Antibody Fv substitutions against ribosome-binding factor A

The target is ribosome-binding factor A from the Patescibacteria group: MAKKRIERLEEFILEELGLIIRKEFDDPTSSFISLTQVRLGSDLTQATVYISIFPDKHKNQVIDRLNRAHGFLQAKLYQRMSTYNLPKLYFKYDPSIAQSARINQLIEKNKEEK

The starting Fv, with VH and VL each numbered sequentially: VH: QVQLQESGPGLVKPSETLSLTCTVSGFSIRFRRWHWVRQAPGKGLEWLGVIDGGGNPTYNTPFTSRLTISVDTSKNQFSLKLSSVTAADTAVYYCARSFSLAFDHWGQGTLVTVSS VL: EIVLTQSPDFQSVTPKEKVTITCRASQSVLFLLHWYQQKPDQSPKLLIKWASRLVSGIPSRFSGSGSGTDFTLTINSLEAEDAATYYCQQGLSRPLTFGQGTKLEIK

All structures and binding effects described here are computed predictions, not measurements.

Trial 1 is VH Arg33→His in CDR-H1, where the arginine forms salt bridges with target Glu11 and Glu15. The mutation severely compromises predicted affinity, and no reliable bound arrangement emerges. Histidine is shorter and mostly uncharged, so it probably cannot supply an attraction that the starting design depends on.

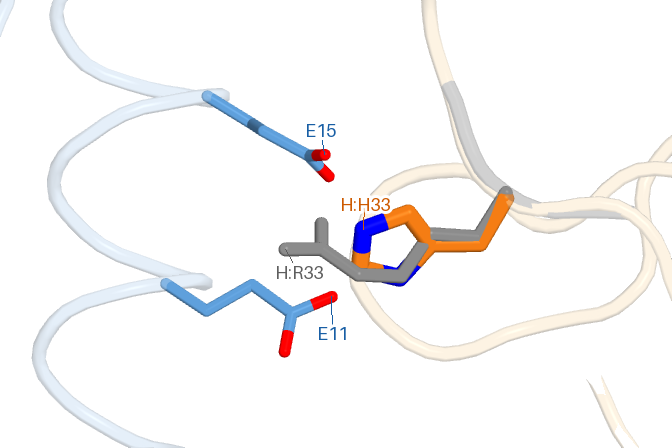
VH Arg33→His overlaid on the earlier pose, with the old side chain gray, the new one orange, and target Glu11 and Glu15 blue. The close-ups each come from a single predicted structure, whose polar contacts are dashed; the text goes by what most predictions agree on, which may be fewer bonds.

Trial 2, VL Phe31→Leu, replaces a CDR-L1 ring nestled against target Leu9, Phe12, Met81 and Tyr84. I'd call it a heavy loser for predicted binding. The variant cannot be placed on the target with confidence. Leucine is still hydrophobic, which suggests this patch needs the ring's size or flat shape too.

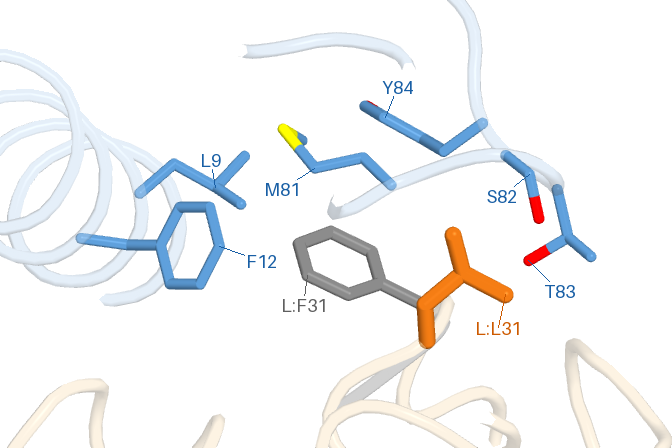
VL Phe31→Leu overlaid on the earlier pose, near target Leu9, Phe12, Met81 and Tyr84.

Trial 3 is VL Arg53→Asp in CDR-L2, where the arginine sits near another positive charge, target Arg80. The change sharply decreases modelled affinity and leaves the binding geometry uncertain. Reversing the charge might be expected to relieve repulsion, so the contacts do not explain this loss.

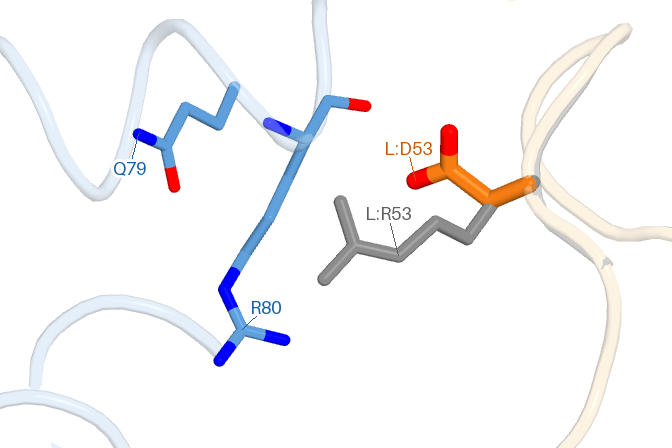
VL Arg53→Asp overlaid on the earlier pose, near target Gln79 and Arg80.

Trial 4, VL Leu92→Gln, alters a CDR-L3 residue resting against target Arg5. All told, the variant is predicted to bind far more weakly, so the starting design remains the incumbent. There is no dependable structure to inspect, but leucine may suit the hydrocarbon stretch of that arginine better than a polar amide does.

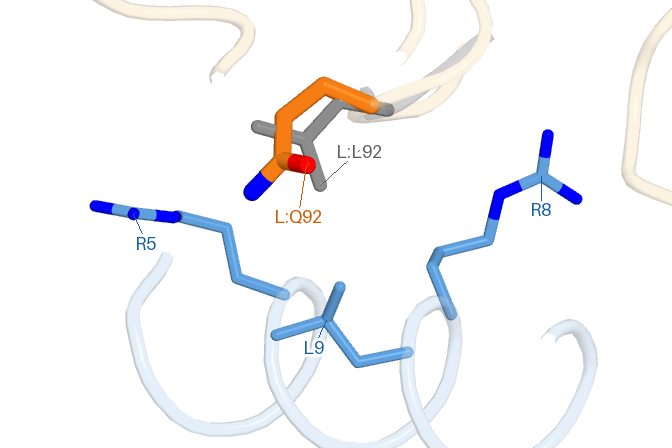
VL Leu92→Gln overlaid on the earlier pose, near target Arg5, Arg8 and Leu9.

Trial 5 is VL Gly91→Ser in CDR-L3, where the glycine backbone hydrogen-bonds to target Arg8. The mutation boosts predicted affinity and is carried forward. The serine only grazes Arg8, while a hydrogen bond appears elsewhere, between VL Ser52 and target Ser82. The benefit may be indirect, with serine restricting a flexible loop or shifting how the Fv sits.

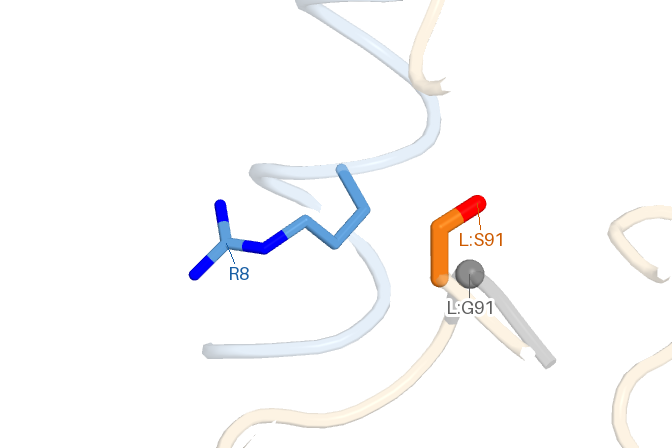
VL Gly91→Ser beside target Arg8.

Trial 6, VH Arg32→Ser, shortens a CDR-H1 residue that forms a salt bridge with target Glu113 and lies near the like-charged target Lys109. I'd call this a loser for computed binding, by a wide margin. No convincing complex results. Losing the salt bridge, or simply the long side chain, may cost more than any relief from repulsion repays.

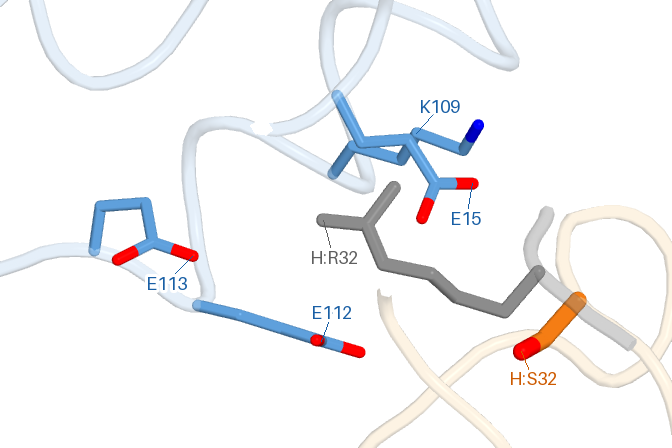
VH Arg32→Ser with target Glu15, Lys109, Glu112 and Glu113.

Trial 7 is VL Ser93→Asp, at a CDR-L3 position with no consistent target contact. The change increases predicted affinity and joins VL Ser91 in the incumbent. The aspartate lies against target Arg5 and forms a salt bridge with it. The likely gain comes from giving a nearby positive charge a partner without sacrificing an existing contact.

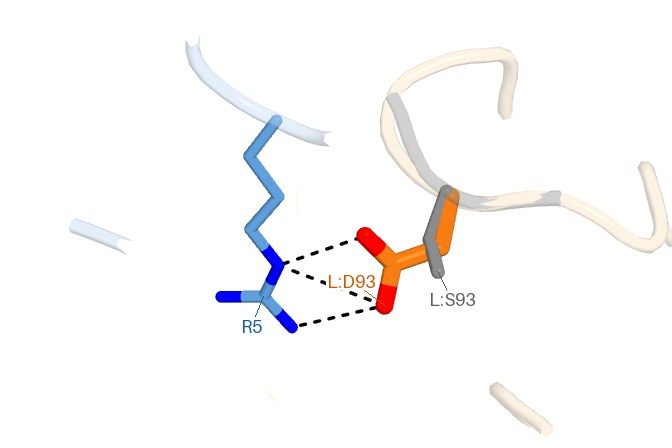
VL Ser93→Asp beside target Arg5.

Trial 8 is VH Ser100→His in CDR-H3. The serine fits against target Phe12 and Glu16, hydrogen-bonds to Glu16, and makes a backbone hydrogen bond to target Glu15. All told, the variant is expected to bind much more weakly. Its placement is unresolved, but an imidazole ring is plausibly too bulky for a site so close to the target helix.

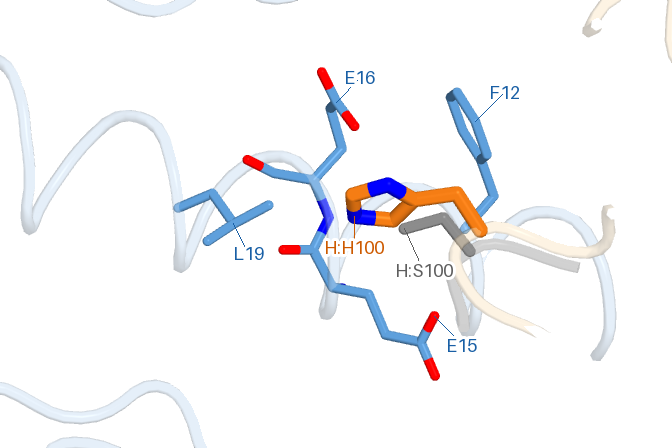
VH Ser100→His with target Phe12, Glu15, Glu16 and Leu19.

Trial 9 repeats VH Arg33→His, now on the incumbent carrying VL Ser91 and Asp93. Here the arginine forms a salt bridge with target Glu11 but no longer with Glu15. The mutation essentially spares predicted affinity and is not kept. Histidine touches Glu11 and hydrogen-bonds to it. The contrast with trial 1 suggests that a better-anchored VL makes this charge less necessary, so a substitution's cost can depend on its background.

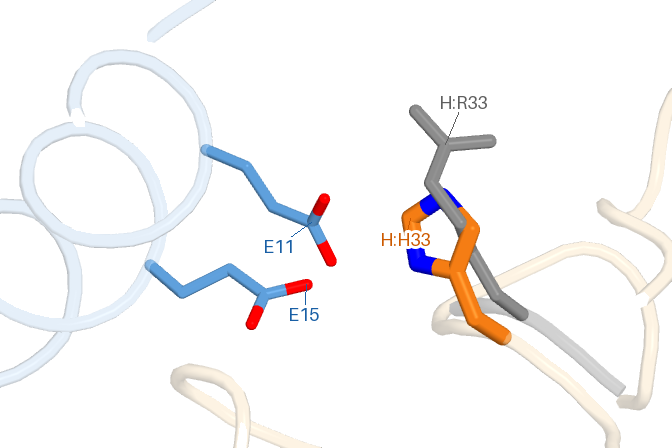
VH Arg33→His with target Glu11 and Glu15.

Trial 10, VL Arg94→Tyr, replaces a CDR-L3 arginine lying against the like-charged target Arg8. I'd call it neutral for predicted binding, and the incumbent stands. Tyrosine keeps the contact and adds a hydrogen bond, and the VL Ser91 backbone also bonds to Arg8. However, VH Arg33 now sits near that same target arginine, so one repulsion may have been traded for another.

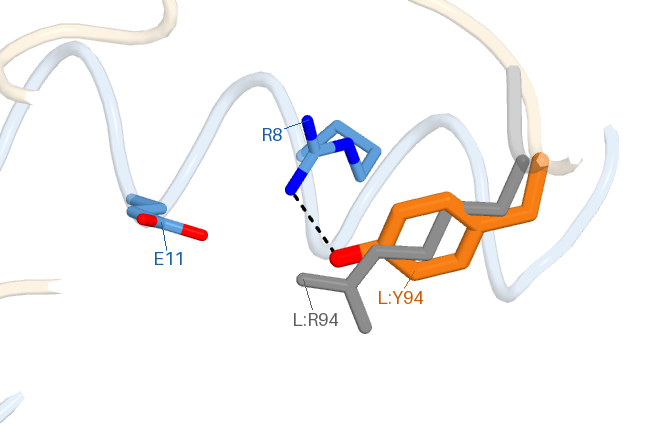
VL Arg94→Tyr with target Arg8 and Glu11.

Trial 11, VH Phe31→Tyr, adds a hydroxyl to a CDR-H1 ring that leans on target Gln105 and Glu108. The change does not appreciably alter modelled affinity and is set aside. The tyrosine makes no lasting contact with the target, which suggests the original packing contributes little.

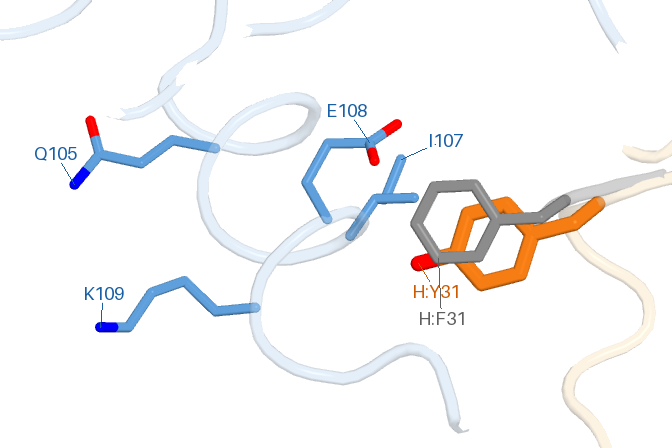
VH Phe31→Tyr with target Gln105, Ile107, Glu108 and Lys109.

Trial 12 is VL Trp50→His in CDR-L2, where the tryptophan spans target Phe12, Glu16 and Arg80. All told, the variant is predicted to bind about as well, and tryptophan stays. Histidine reaches only Phe12, and VH Ser100 loses its own contact with that ring. Meanwhile VL Arg53 gains a salt bridge to Glu16 and packs against Arg80, probably making up for the smaller side chain.

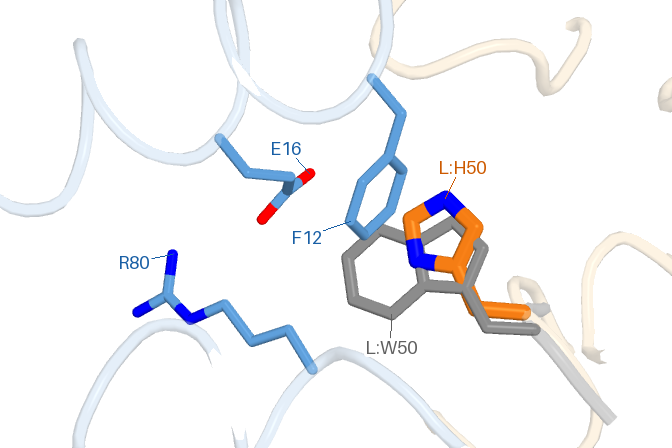
VL Trp50→His with target Phe12, Glu16 and Arg80.

Trial 13, VH Ser100→Lys, returns to the serine that touches target Phe12 and hydrogen-bonds to target Glu15 and Glu16. The mutation badly compromises computed affinity. Yet lysine keeps the packing and the backbone bond, and forms a salt bridge with Glu16, although VL Trp50 loses contact with that glutamate. Taken with the histidine result, this suggests that a small residue's close fit matters more here than a complementary charge.

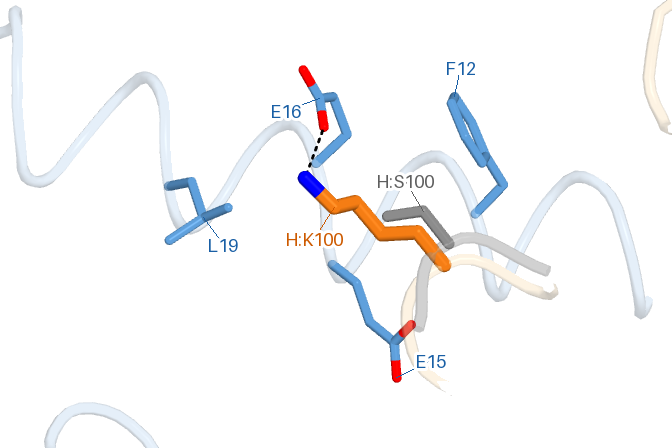
VH Ser100→Lys with target Phe12, Glu15, Glu16 and Leu19.

Trial 14 is VL Leu96→Glu, at a CDR-L3 position that does not regularly touch the target. I'd call it a winner for predicted binding, and it enters the incumbent. The glutamate forms a salt bridge with target Arg8, and backbone hydrogen bonds appear from VL Ser91 to Arg8 and from VL Ser28 to target Arg5. VL Leu30 and Phe31 lose contact with target Tyr84, and VL Arg94 stops packing against Arg8. Pairing an arginine that otherwise faces positive charge on the binder seems to outweigh the lost packing.

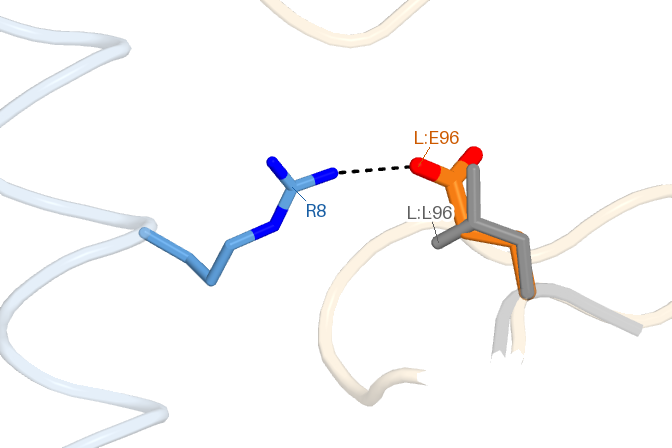
VL Leu96→Glu beside target Arg8.

Trial 15 is VL Phe31→Arg, replacing the ring that now contacts target Leu9, Phe12 and Met81. The change greatly decreases predicted affinity. Arginine leaves that patch for target Ser82, the bond from VL Ser28 to target Arg5 disappears, and VL Arg94 again touches target Arg8. A flexible, charged side chain is presumably a poor cover for this hydrophobic surface.

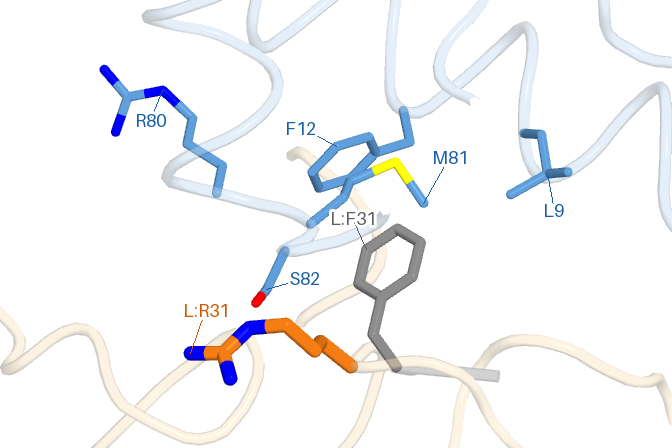
VL Phe31→Arg with target Leu9, Phe12, Arg80, Met81 and Ser82.

Trial 16 is VH Arg32→Gln. In this incumbent the arginine merely brushes target Glu15 and has no salt bridge to target Glu113. All told, the variant binds much the same in the predictions and is not adopted. Glutamine likewise skims Glu15, while VL Ser28 loses its bond to target Arg5. The difference from serine in trial 6 could reflect glutamine's greater length or the arginine's reduced role, and these trials cannot separate the two.

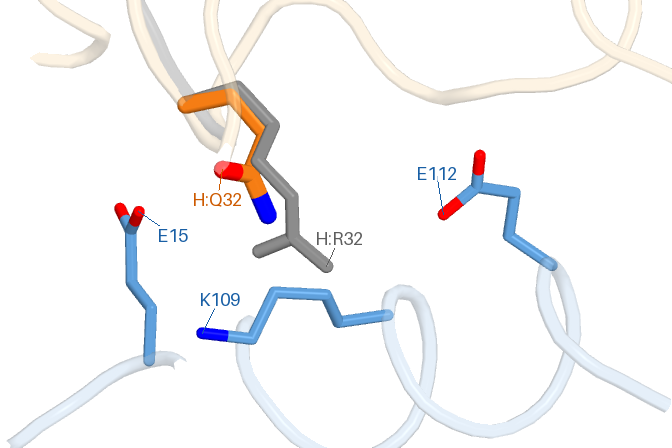
VH Arg32→Gln with target Glu15, Lys109 and Glu112.

Trial 17, VL Phe31→Ile, puts a branched aliphatic side chain in place of the ring against target Leu9, Phe12 and Met81. The mutation severely compromises expected affinity. Isoleucine retains only the Met81 contact. With leucine and arginine also faring poorly, the likeliest reading is that it takes a broad aromatic face to span this patch.

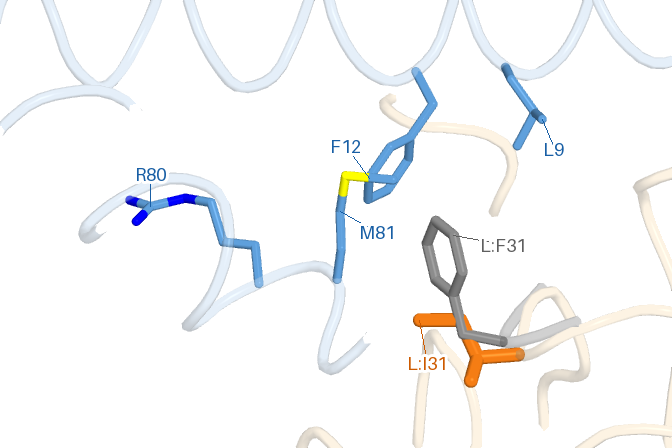
VL Phe31→Ile with target Leu9, Phe12, Arg80 and Met81.

The best design overall is the incumbent from trial 14, carrying VL Gly91→Ser, Ser93→Asp and Leu96→Glu, all in CDR-L3. It is predicted to bind far better than the start, and its interface is modelled with confidence.

Its sequence is: VH: QVQLQESGPGLVKPSETLSLTCTVSGFSIRFRRWHWVRQAPGKGLEWLGVIDGGGNPTYNTPFTSRLTISVDTSKNQFSLKLSSVTAADTAVYYCARSFSLAFDHWGQGTLVTVSS VL: EIVLTQSPDFQSVTPKEKVTITCRASQSVLFLLHWYQQKPDQSPKLLIKWASRLVSGIPSRFSGSGSGTDFTLTINSLEAEDAATYYCQQSLDRPETFGQGTKLEIK

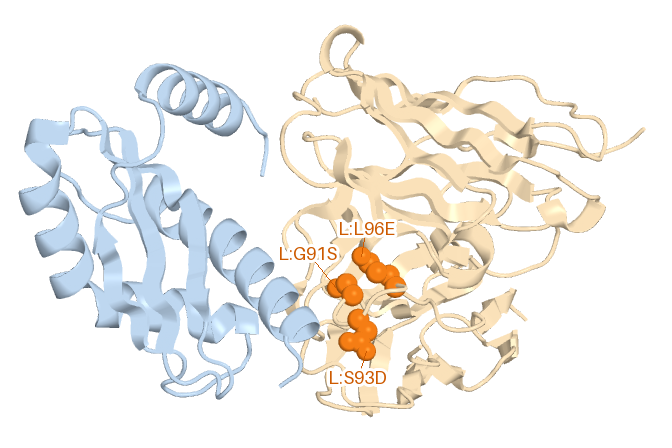
The whole final complex, with the target pale blue, the binder pale orange, and side chains that differ from the start shown as orange spheres.

For this target, the predictions favor a binder that matches the changing chemistry along the helix from Arg5 to Leu19. At the basic end, they favor acidic side chains, with VL Asp93 facing target Arg5 and VL Glu96 facing target Arg8. Alongside these, serine is preferred to glycine at VL 91, and leucine to glutamine at VL 92. The hydrophobic patch of target Leu9, Phe12 and Met81 is best served by the aromatic VL Phe31, while target Glu15 and Glu16 suit the small, hydrogen-bonding VH Ser100. Its neighbors VH Phe99 and Leu101 also lie against the helix, though no trial tests them.

The predictions leave some freedom at VH 31, VL 50 and VL 94, where the substitutions tried make little difference. VH Arg32 and Arg33 tolerate certain replacements in later backgrounds, but keeping both is the safer reading. What they disfavor is a larger side chain at VH 100, an aliphatic or basic one at VL 31, and aspartate at VL 53, even though a nearby target arginine makes that charge reversal look attractive.